Scientist: The target is the fructose-specific PTS IIA component from Lachnospiraceae.

Target sequence: MTKEVIKKEYIFTGMEVTTKEEALRAIAERAVELGLCRDVEETYEGFMERESQGPTGMQDGFAIPHTRCESVIQTGIVVMKSTKELEWESFDGKPVQIMIALIVPKENYGNEHIQILASLSRMLMKQDFRRKLTESDSAEEIFEVIHQAVAGE

Starting minibinder: NKKEELAKKIFELFKEAEEEGLLFMLSTVLVNSHMKLKDYKKEGLSKEEMKEKFMKKVEKHFPKVYKEYPEAKKMAEKAFDLVVELNN

Here is the predicted structure of the unmutated complex.
């Protein structure tokens, strides 16, 4: 019935993670605490395996780490903002501070994750969208901006 | 309107790709090409030069995707062309 891929509680600001590995492990830990994933290590390994296929750093401090693995219970978006710049191989060569992590169950047969990534991509093209996420430390504001992007328009 | 039409075109391109590796490559192309077009215009590059330069960067960044999926280059070019259309 309800496919709530993002909630205010999935947004974590003020984090002091300093490496890609530390960030991905912290995201995996939060995903398990939230009931979105079953196992921290399996989720972390899933993120790292995906990174080995091509780093997920994009532009202007953003990364979209993602994994599709057995540990994932339901599709979700976990957002993490670090107070530190992270070394993360990115398409534009800049360090990362904002991670929009997409987790997908291994037996996902729908198009939901495709629609989510397409919507996020379209919104990340916009400087205003990126600026709102970069300048805000409010979980509520970040939730509203991302929820609008993925809820369909 | 144009916003709804663009969103539909992006979704259809992503659905055509289907594979997770291709999807993220397309996402990266869309997000990065918008900013790079401004830089390329300041450099005085023609549209053909912009596309060629950007596509080389895509292949360098996603060598495993290019090796695994024969359609990778064509789909990346489609994504780049959508961004060019958006900026017209």
């Amino acid at each position: 019935m309800t496919k709530e891929v993002i909630k205010k509680e999935y947004i974590f600001t003020g984090m002091e993670v300093t490496t890609k590995e530390e960030a991905l492990r912290a995201i995996a830990e939060r995903a398990v605490e939230l009931g979105l994933c079953r196992d921290v290590e399996e989720t972390y390994e899933g993120f790292m395996e995906r990174e080995s296929q091509g780093p997920t750093g994009m532009q202007d401090g953003f990364a979209i780490p993602h994994t599709r693995c057995e540990s994932v219970i339901q599709t979700g978006i976990v957002v993490m903002k670090s107070t530190k710049e992270l070394e993360w191989e990115s398409f534009d060569g800049k360090p990362v501070q904002i991670m929009i992590a997409l987790i997908v169950p291994k037996e996902n047969y729908g198009n939901e994750h495709i629609q989510i990534l397409a919507s996020l991509s379209r919104m990340l093209m916009k400087q205003d969208f990126r600026r709102k996420l970069t300048e805000s430390d409010s979980a509520e504001e970040i939730f509203e901006v991302i929820h609008q992007a993925v809820a369909g328009e | 309107n144009k916003k709804e039409e663009l969103a539909k075109k992006i979704f259809e391109l992503f659905k055509e790709a289907e594979e997770e590796g291709l999807l993220f490559m397309l996402s990266t192309v869309l997000v990065n090409s918008h900013m790079k077009l401004k830089d390329y215009k300041k450099e005085g590059l023609s549209k053909e030069e912009m596309k060629e330069k950007f596509m080389k960067k895509v292949e360098k960044h996603f060598p495993k995707v290019y090796k695994e999926y024969p359609e990778a280059k064509k789909m990346a070019e489609k994504a780049f062309d959508l961004v060019v259309e958006l900026n017209n």

All structures and binding outcomes here come from prediction, not measurement.

The first trial changes L to A at position 30, in the binder's second helix, where leucine grazes the target's S121 and M125. What happens?

Colleague: Predicted binding is weaker, so the starting design stays. Alanine rests against M125, but the binder's I10 loses the target's A118 and R122, and its F14 loses L117. Leucine may help position the neighboring helix.

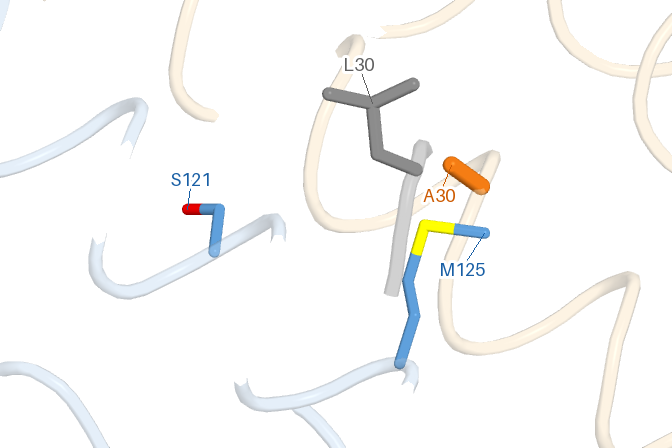
L to A at position 30, with the old side chain gray, the new one orange and target S121 and M125 blue. Only one of the repeated predictions is pictured each time, with dashes for its possible hydrogen bonds; the text follows the consensus of the predictions, so the two can differ.

Scientist: What about K to E at position 15, in the first helix? Lysine touches the target's N111.

Colleague: Predicted binding is about the same, and lysine stays. Glutamate only brushes the target's N111 and I114, suggesting that charge matters little here.

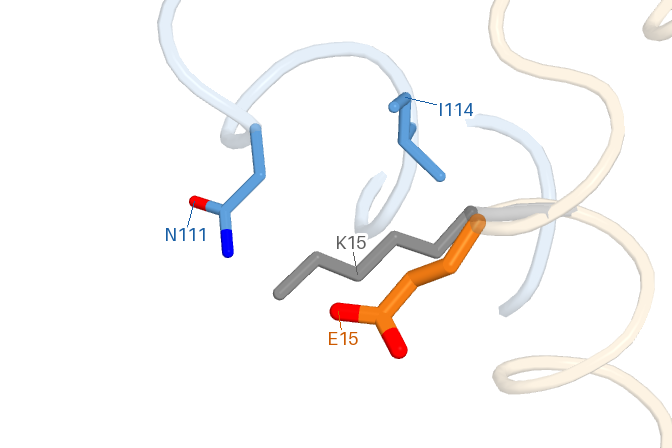
K to E at position 15, with target N111 and I114.

Scientist: And E to I at position 20, where the second helix meets the target's H66?

Colleague: That mutation is computed to be unfavorable and is dropped. Isoleucine finds no lasting contact, and the binder's F24 loses the target's T56 and M58. Glutamate probably better suits this polar area near the target's R50 and R68.

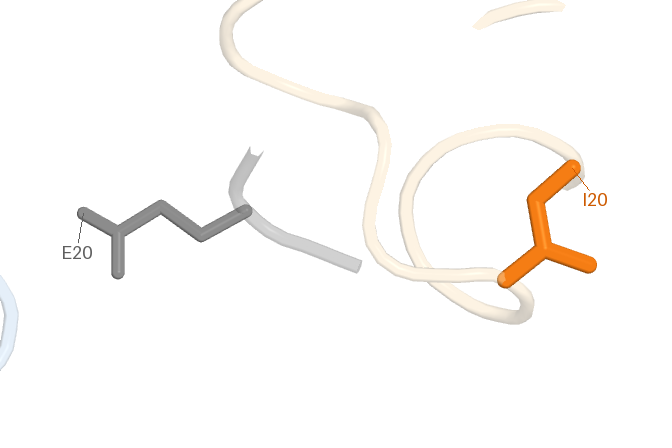
E to I at position 20, with the old binder overlaid on the new pose.

Scientist: In the third helix, H61 lies against the target's S90 and F91. How does H to F at position 61 fare?

Colleague: Predicted binding is stronger, making this the best design so far. Phenylalanine keeps those partners and adds the target's P55 and E89, while the binder's F62 reaches F91. The larger, nonpolar ring likely fills the space between these target loops better.

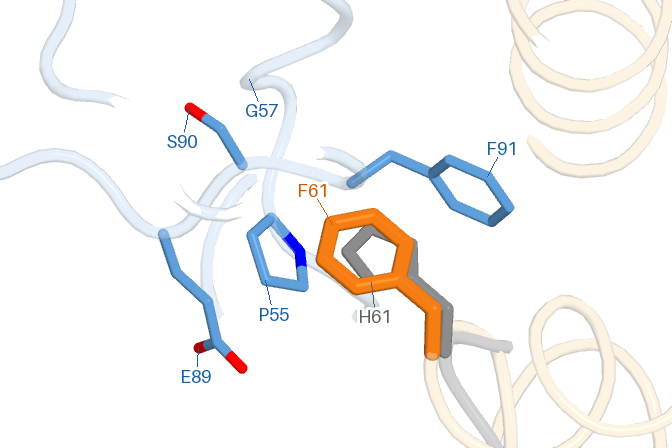
H to F at position 61, with target P55, E89, S90 and F91.

Scientist: Building on that, what does F to W at position 24 do? This second-helix ring sits against the target's T56, M58, I64 and H66.

Colleague: Predicted binding is much weaker, so phenylalanine stays. Tryptophan keeps those contacts, adds the target's L117 and hydrogen-bonds to its P55 backbone. However, the salt bridge from binder E20 to target R68 disappears, as does the hydrogen bond from binder N32 to the M58 backbone. The bulkier ring may shift the helix.

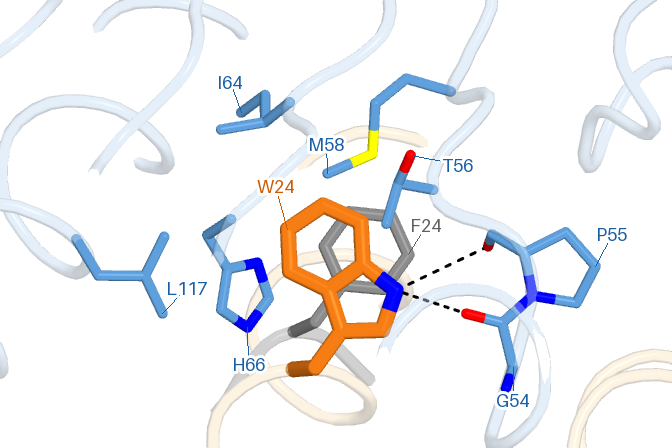
F to W at position 24, with target P55, T56, M58, I64, H66 and L117.

Scientist: Next is F to I at position 14, where the first helix contacts the target's L117 and A118.

Colleague: It is computed to be unfavorable and is not kept. Isoleucine touches A118 and the target's R122 but misses L117, while the binder's A7 and I10 lose R122. The ring's reach probably helps seat the helices together.

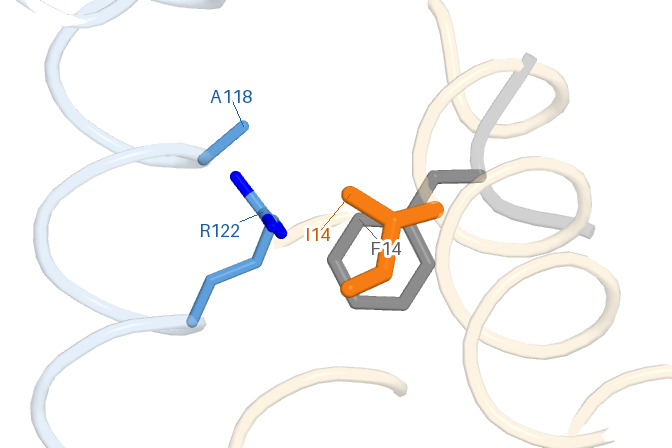
F to I at position 14, with target A118 and R122 and the old binder overlaid on the new pose.

Scientist: How about H to W at position 34? This second-helix histidine leans on the target's M125.

Colleague: Predicted binding hardly changes, so histidine remains. Tryptophan keeps that contact and hydrogen-bonds to the M125 backbone, apparently without net benefit.

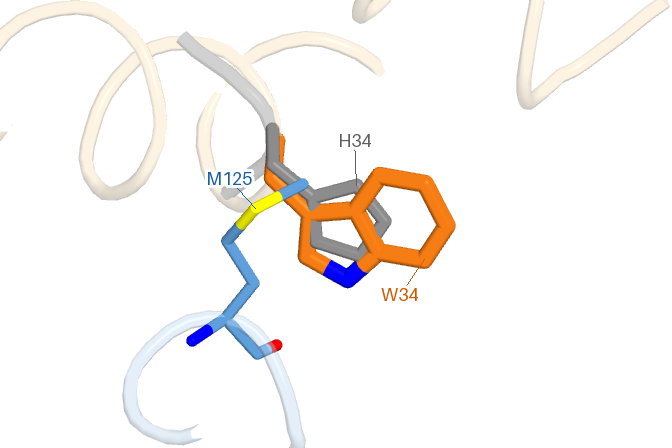
H to W at position 34, with target M125.

Scientist: The binder's F61 touches the target's P55, E89, S90 and F91. What follows from F to L at position 61?

Colleague: Predicted binding is far weaker, and phenylalanine is retained. Leucine reaches P55 and F91 but not E89 or S90, and the binder's T28 loses F91. Hydrophobicity alone seems insufficient; with the histidine result, this points to a broad, nonpolar ring.

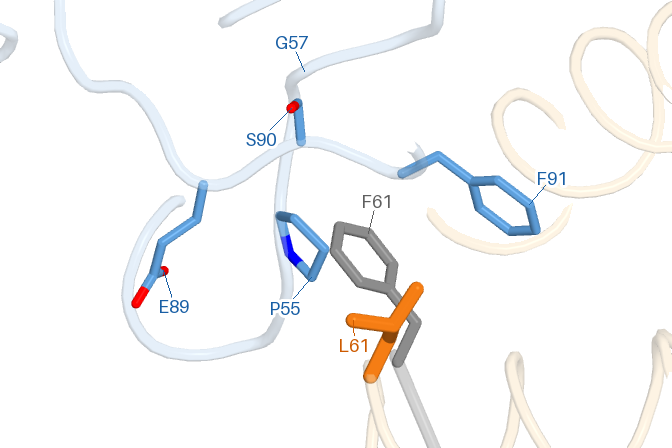
F to L at position 61, with target P55, E89, S90 and F91.

Scientist: And F to D at position 11, in the first helix? That ring covers the target's I114 and Q115.

Colleague: The mutation is computed to be roughly neutral and is not adopted. Aspartate forms a salt bridge with the target's R122 but sits near its negatively charged E153. The new attraction may offset that repulsion and the lost packing.

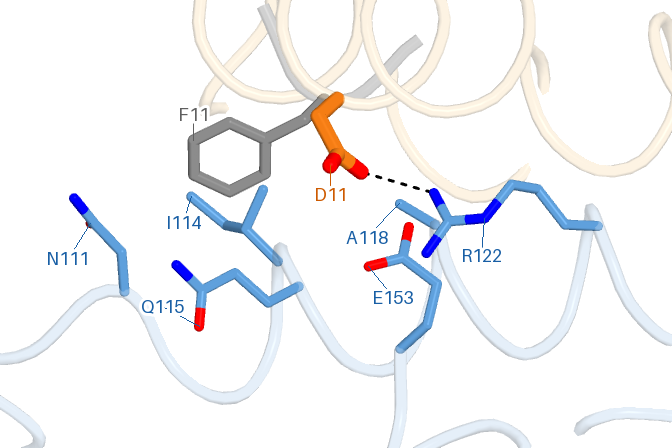
F to D at position 11, with target I114, Q115, R122 and E153.

Scientist: What of V to I at position 58, where the third helix touches the target's F91?

Colleague: Predicted binding weakens, so valine stays. Isoleucine still meets F91, but the binder's E20 loses its salt bridge and its N32 loses hydrogen bonds to the target's M58 and Q59. The extra bulk may nudge the binder out of place.

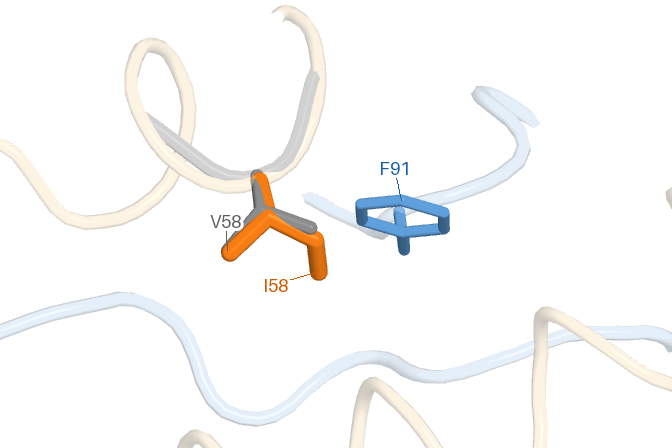
V to I at position 58, with target F91.

Scientist: Back at the ring contacting the target's T56, M58, I64 and H66, how does F to Y at position 24 do?

Colleague: It is computed to be unfavorable and is set aside. Tyrosine gains the target's R50 but loses M58, and the binder's N32 loses its hydrogen bonds. As with tryptophan, the site seems to accommodate a larger, more polar ring poorly.

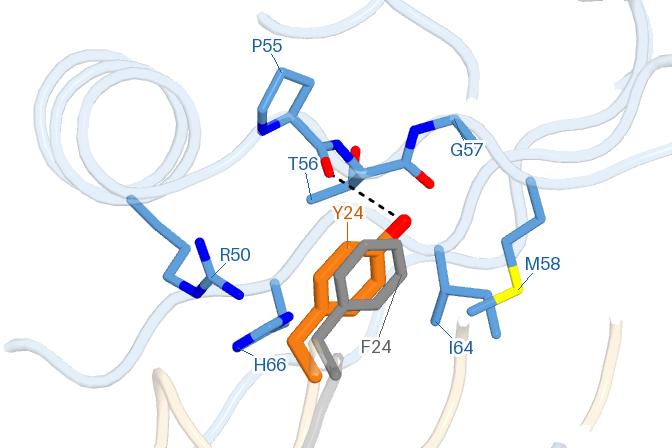
F to Y at position 24, with target R50, T56, M58, I64 and H66.

Scientist: Consider N to Q at position 32, in the second helix. Asparagine hydrogen-bonds to the target's M58 backbone and Q59, and lies against Q59 and F91.

Colleague: Predicted binding is much weaker, so the mutation is discarded. Glutamine keeps the backbone bond and F91 but loses Q59. Its longer side chain may fit poorly between these loops.

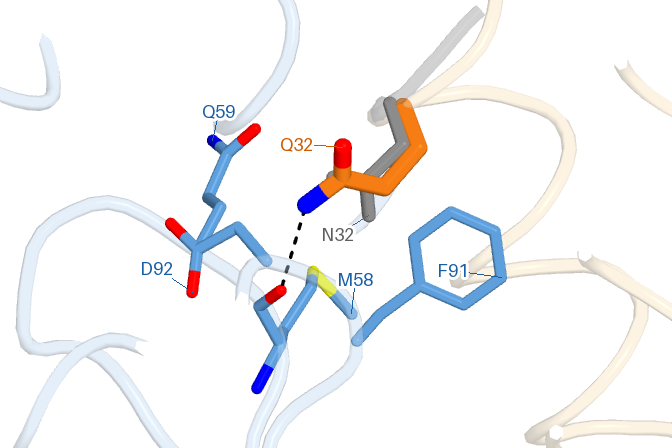
N to Q at position 32, with target M58, Q59 and F91.

Scientist: And N to V at position 32, replacing the same asparagine beside the target's M58, Q59 and F91?

Colleague: That is computed to be favorable, and it joins F61 in the best design so far. Valine gives up the hydrogen bonds yet nestles against Q59 and F91, while the binder's H34 gains a hydrogen bond to the target's M125 backbone. Compact packing probably matters more at position 32 than polar bonding, which carries the cost of shedding water.

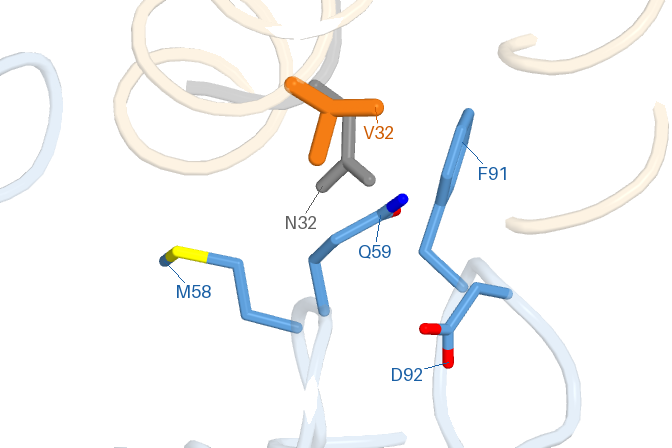
N to V at position 32, with target M58, Q59 and F91.

Scientist: With histidine now touching the target's M125 and bonding to its backbone, what does H to R at position 34 do?

Colleague: Predicted binding is essentially unchanged, and histidine stays. Arginine touches M125 without the hydrogen bond, again suggesting that this bond contributes little.

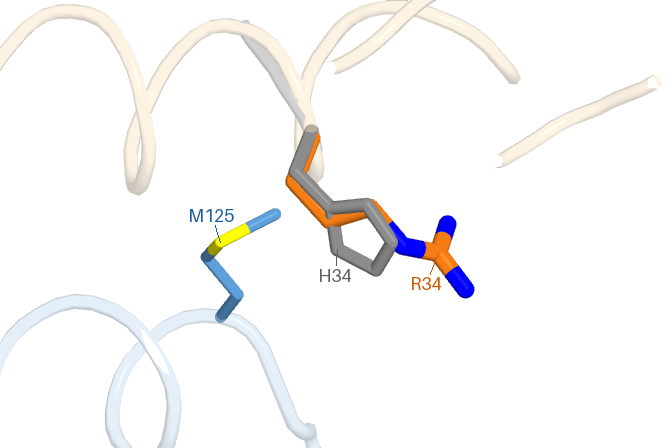
H to R at position 34, with target M125.

Scientist: Next door, methionine contacts the target's Q59, D60 and R130. What about M to A at position 35?

Colleague: It is computed to be about neutral, so methionine remains. Alanine only skims Q59 and R130, so the long side chain appears dispensable.

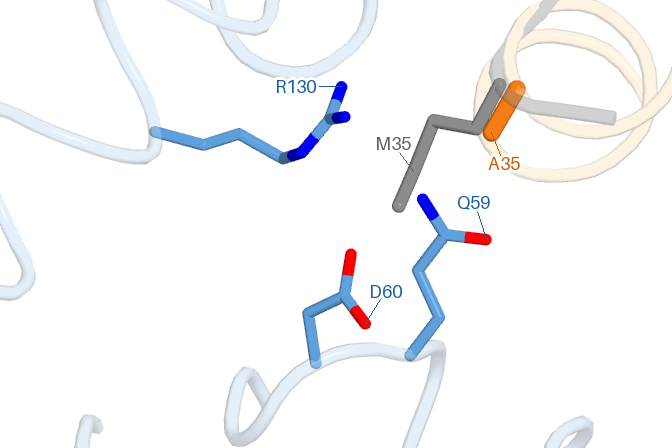
M to A at position 35, with target Q59, D60 and R130.

Scientist: And M to T at position 35, starting from those same contacts?

Colleague: Predicted binding again holds level, and the mutation is not kept. Threonine touches and hydrogen-bonds to the target's Q59. This position seems tolerant of both size and polarity.

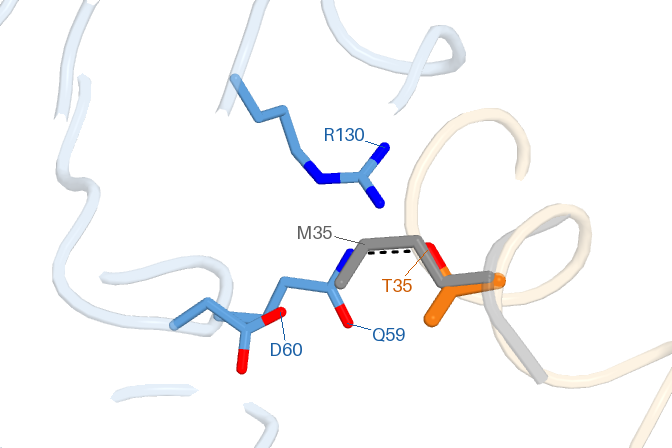
M to T at position 35, with target Q59, D60 and R130.

Scientist: Which design is best overall?

Colleague: The one carrying H to F at position 61 and N to V at position 32. Its predicted binding is much stronger than the starting design's, and its interface is modelled with confidence.

Final sequence: NKKEELAKKIFELFKEAEEEGLLFMLSTVLVVSHMKLKDYKKEGLSKEEMKEKFMKKVEKFFPKVYKEYPEAKKMAEKAFDLVVELNN

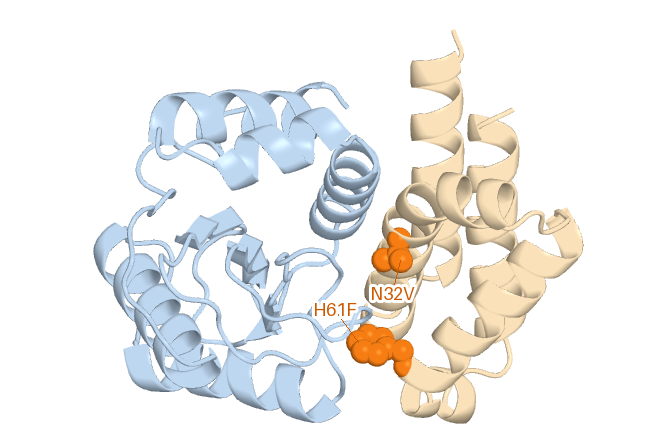
The final complex, with the target pale blue, the binder pale orange and the changed side chains, V32 and F61, as orange spheres.

Scientist: What does this target want from a binder?

Colleague: The predictions favor closely fitted nonpolar side chains around the target's F91 and the neighboring P55 to Q59 loop. On the binder, that means phenylalanine at 61, compact valines at 32 and 58, and phenylalanine at 24, reaching the target's I64 and H66. They also favor phenylalanine at 14 against the target's L117 and A118, glutamate at 20 near its R68, and leucine at 30 despite little direct contact. The binder's S27 and V31 meet the target's S121, but no trial probes them.

Binder positions 11, 15, 34 and 35 tolerate the substitutions tried. The predictions argue against adding bulk at 24 or 58, lengthening 32, replacing the rings at 14 or 61 with branched side chains, trimming 30 or making 20 hydrophobic. An added hydrogen bond or salt bridge does not by itself ensure stronger predicted binding.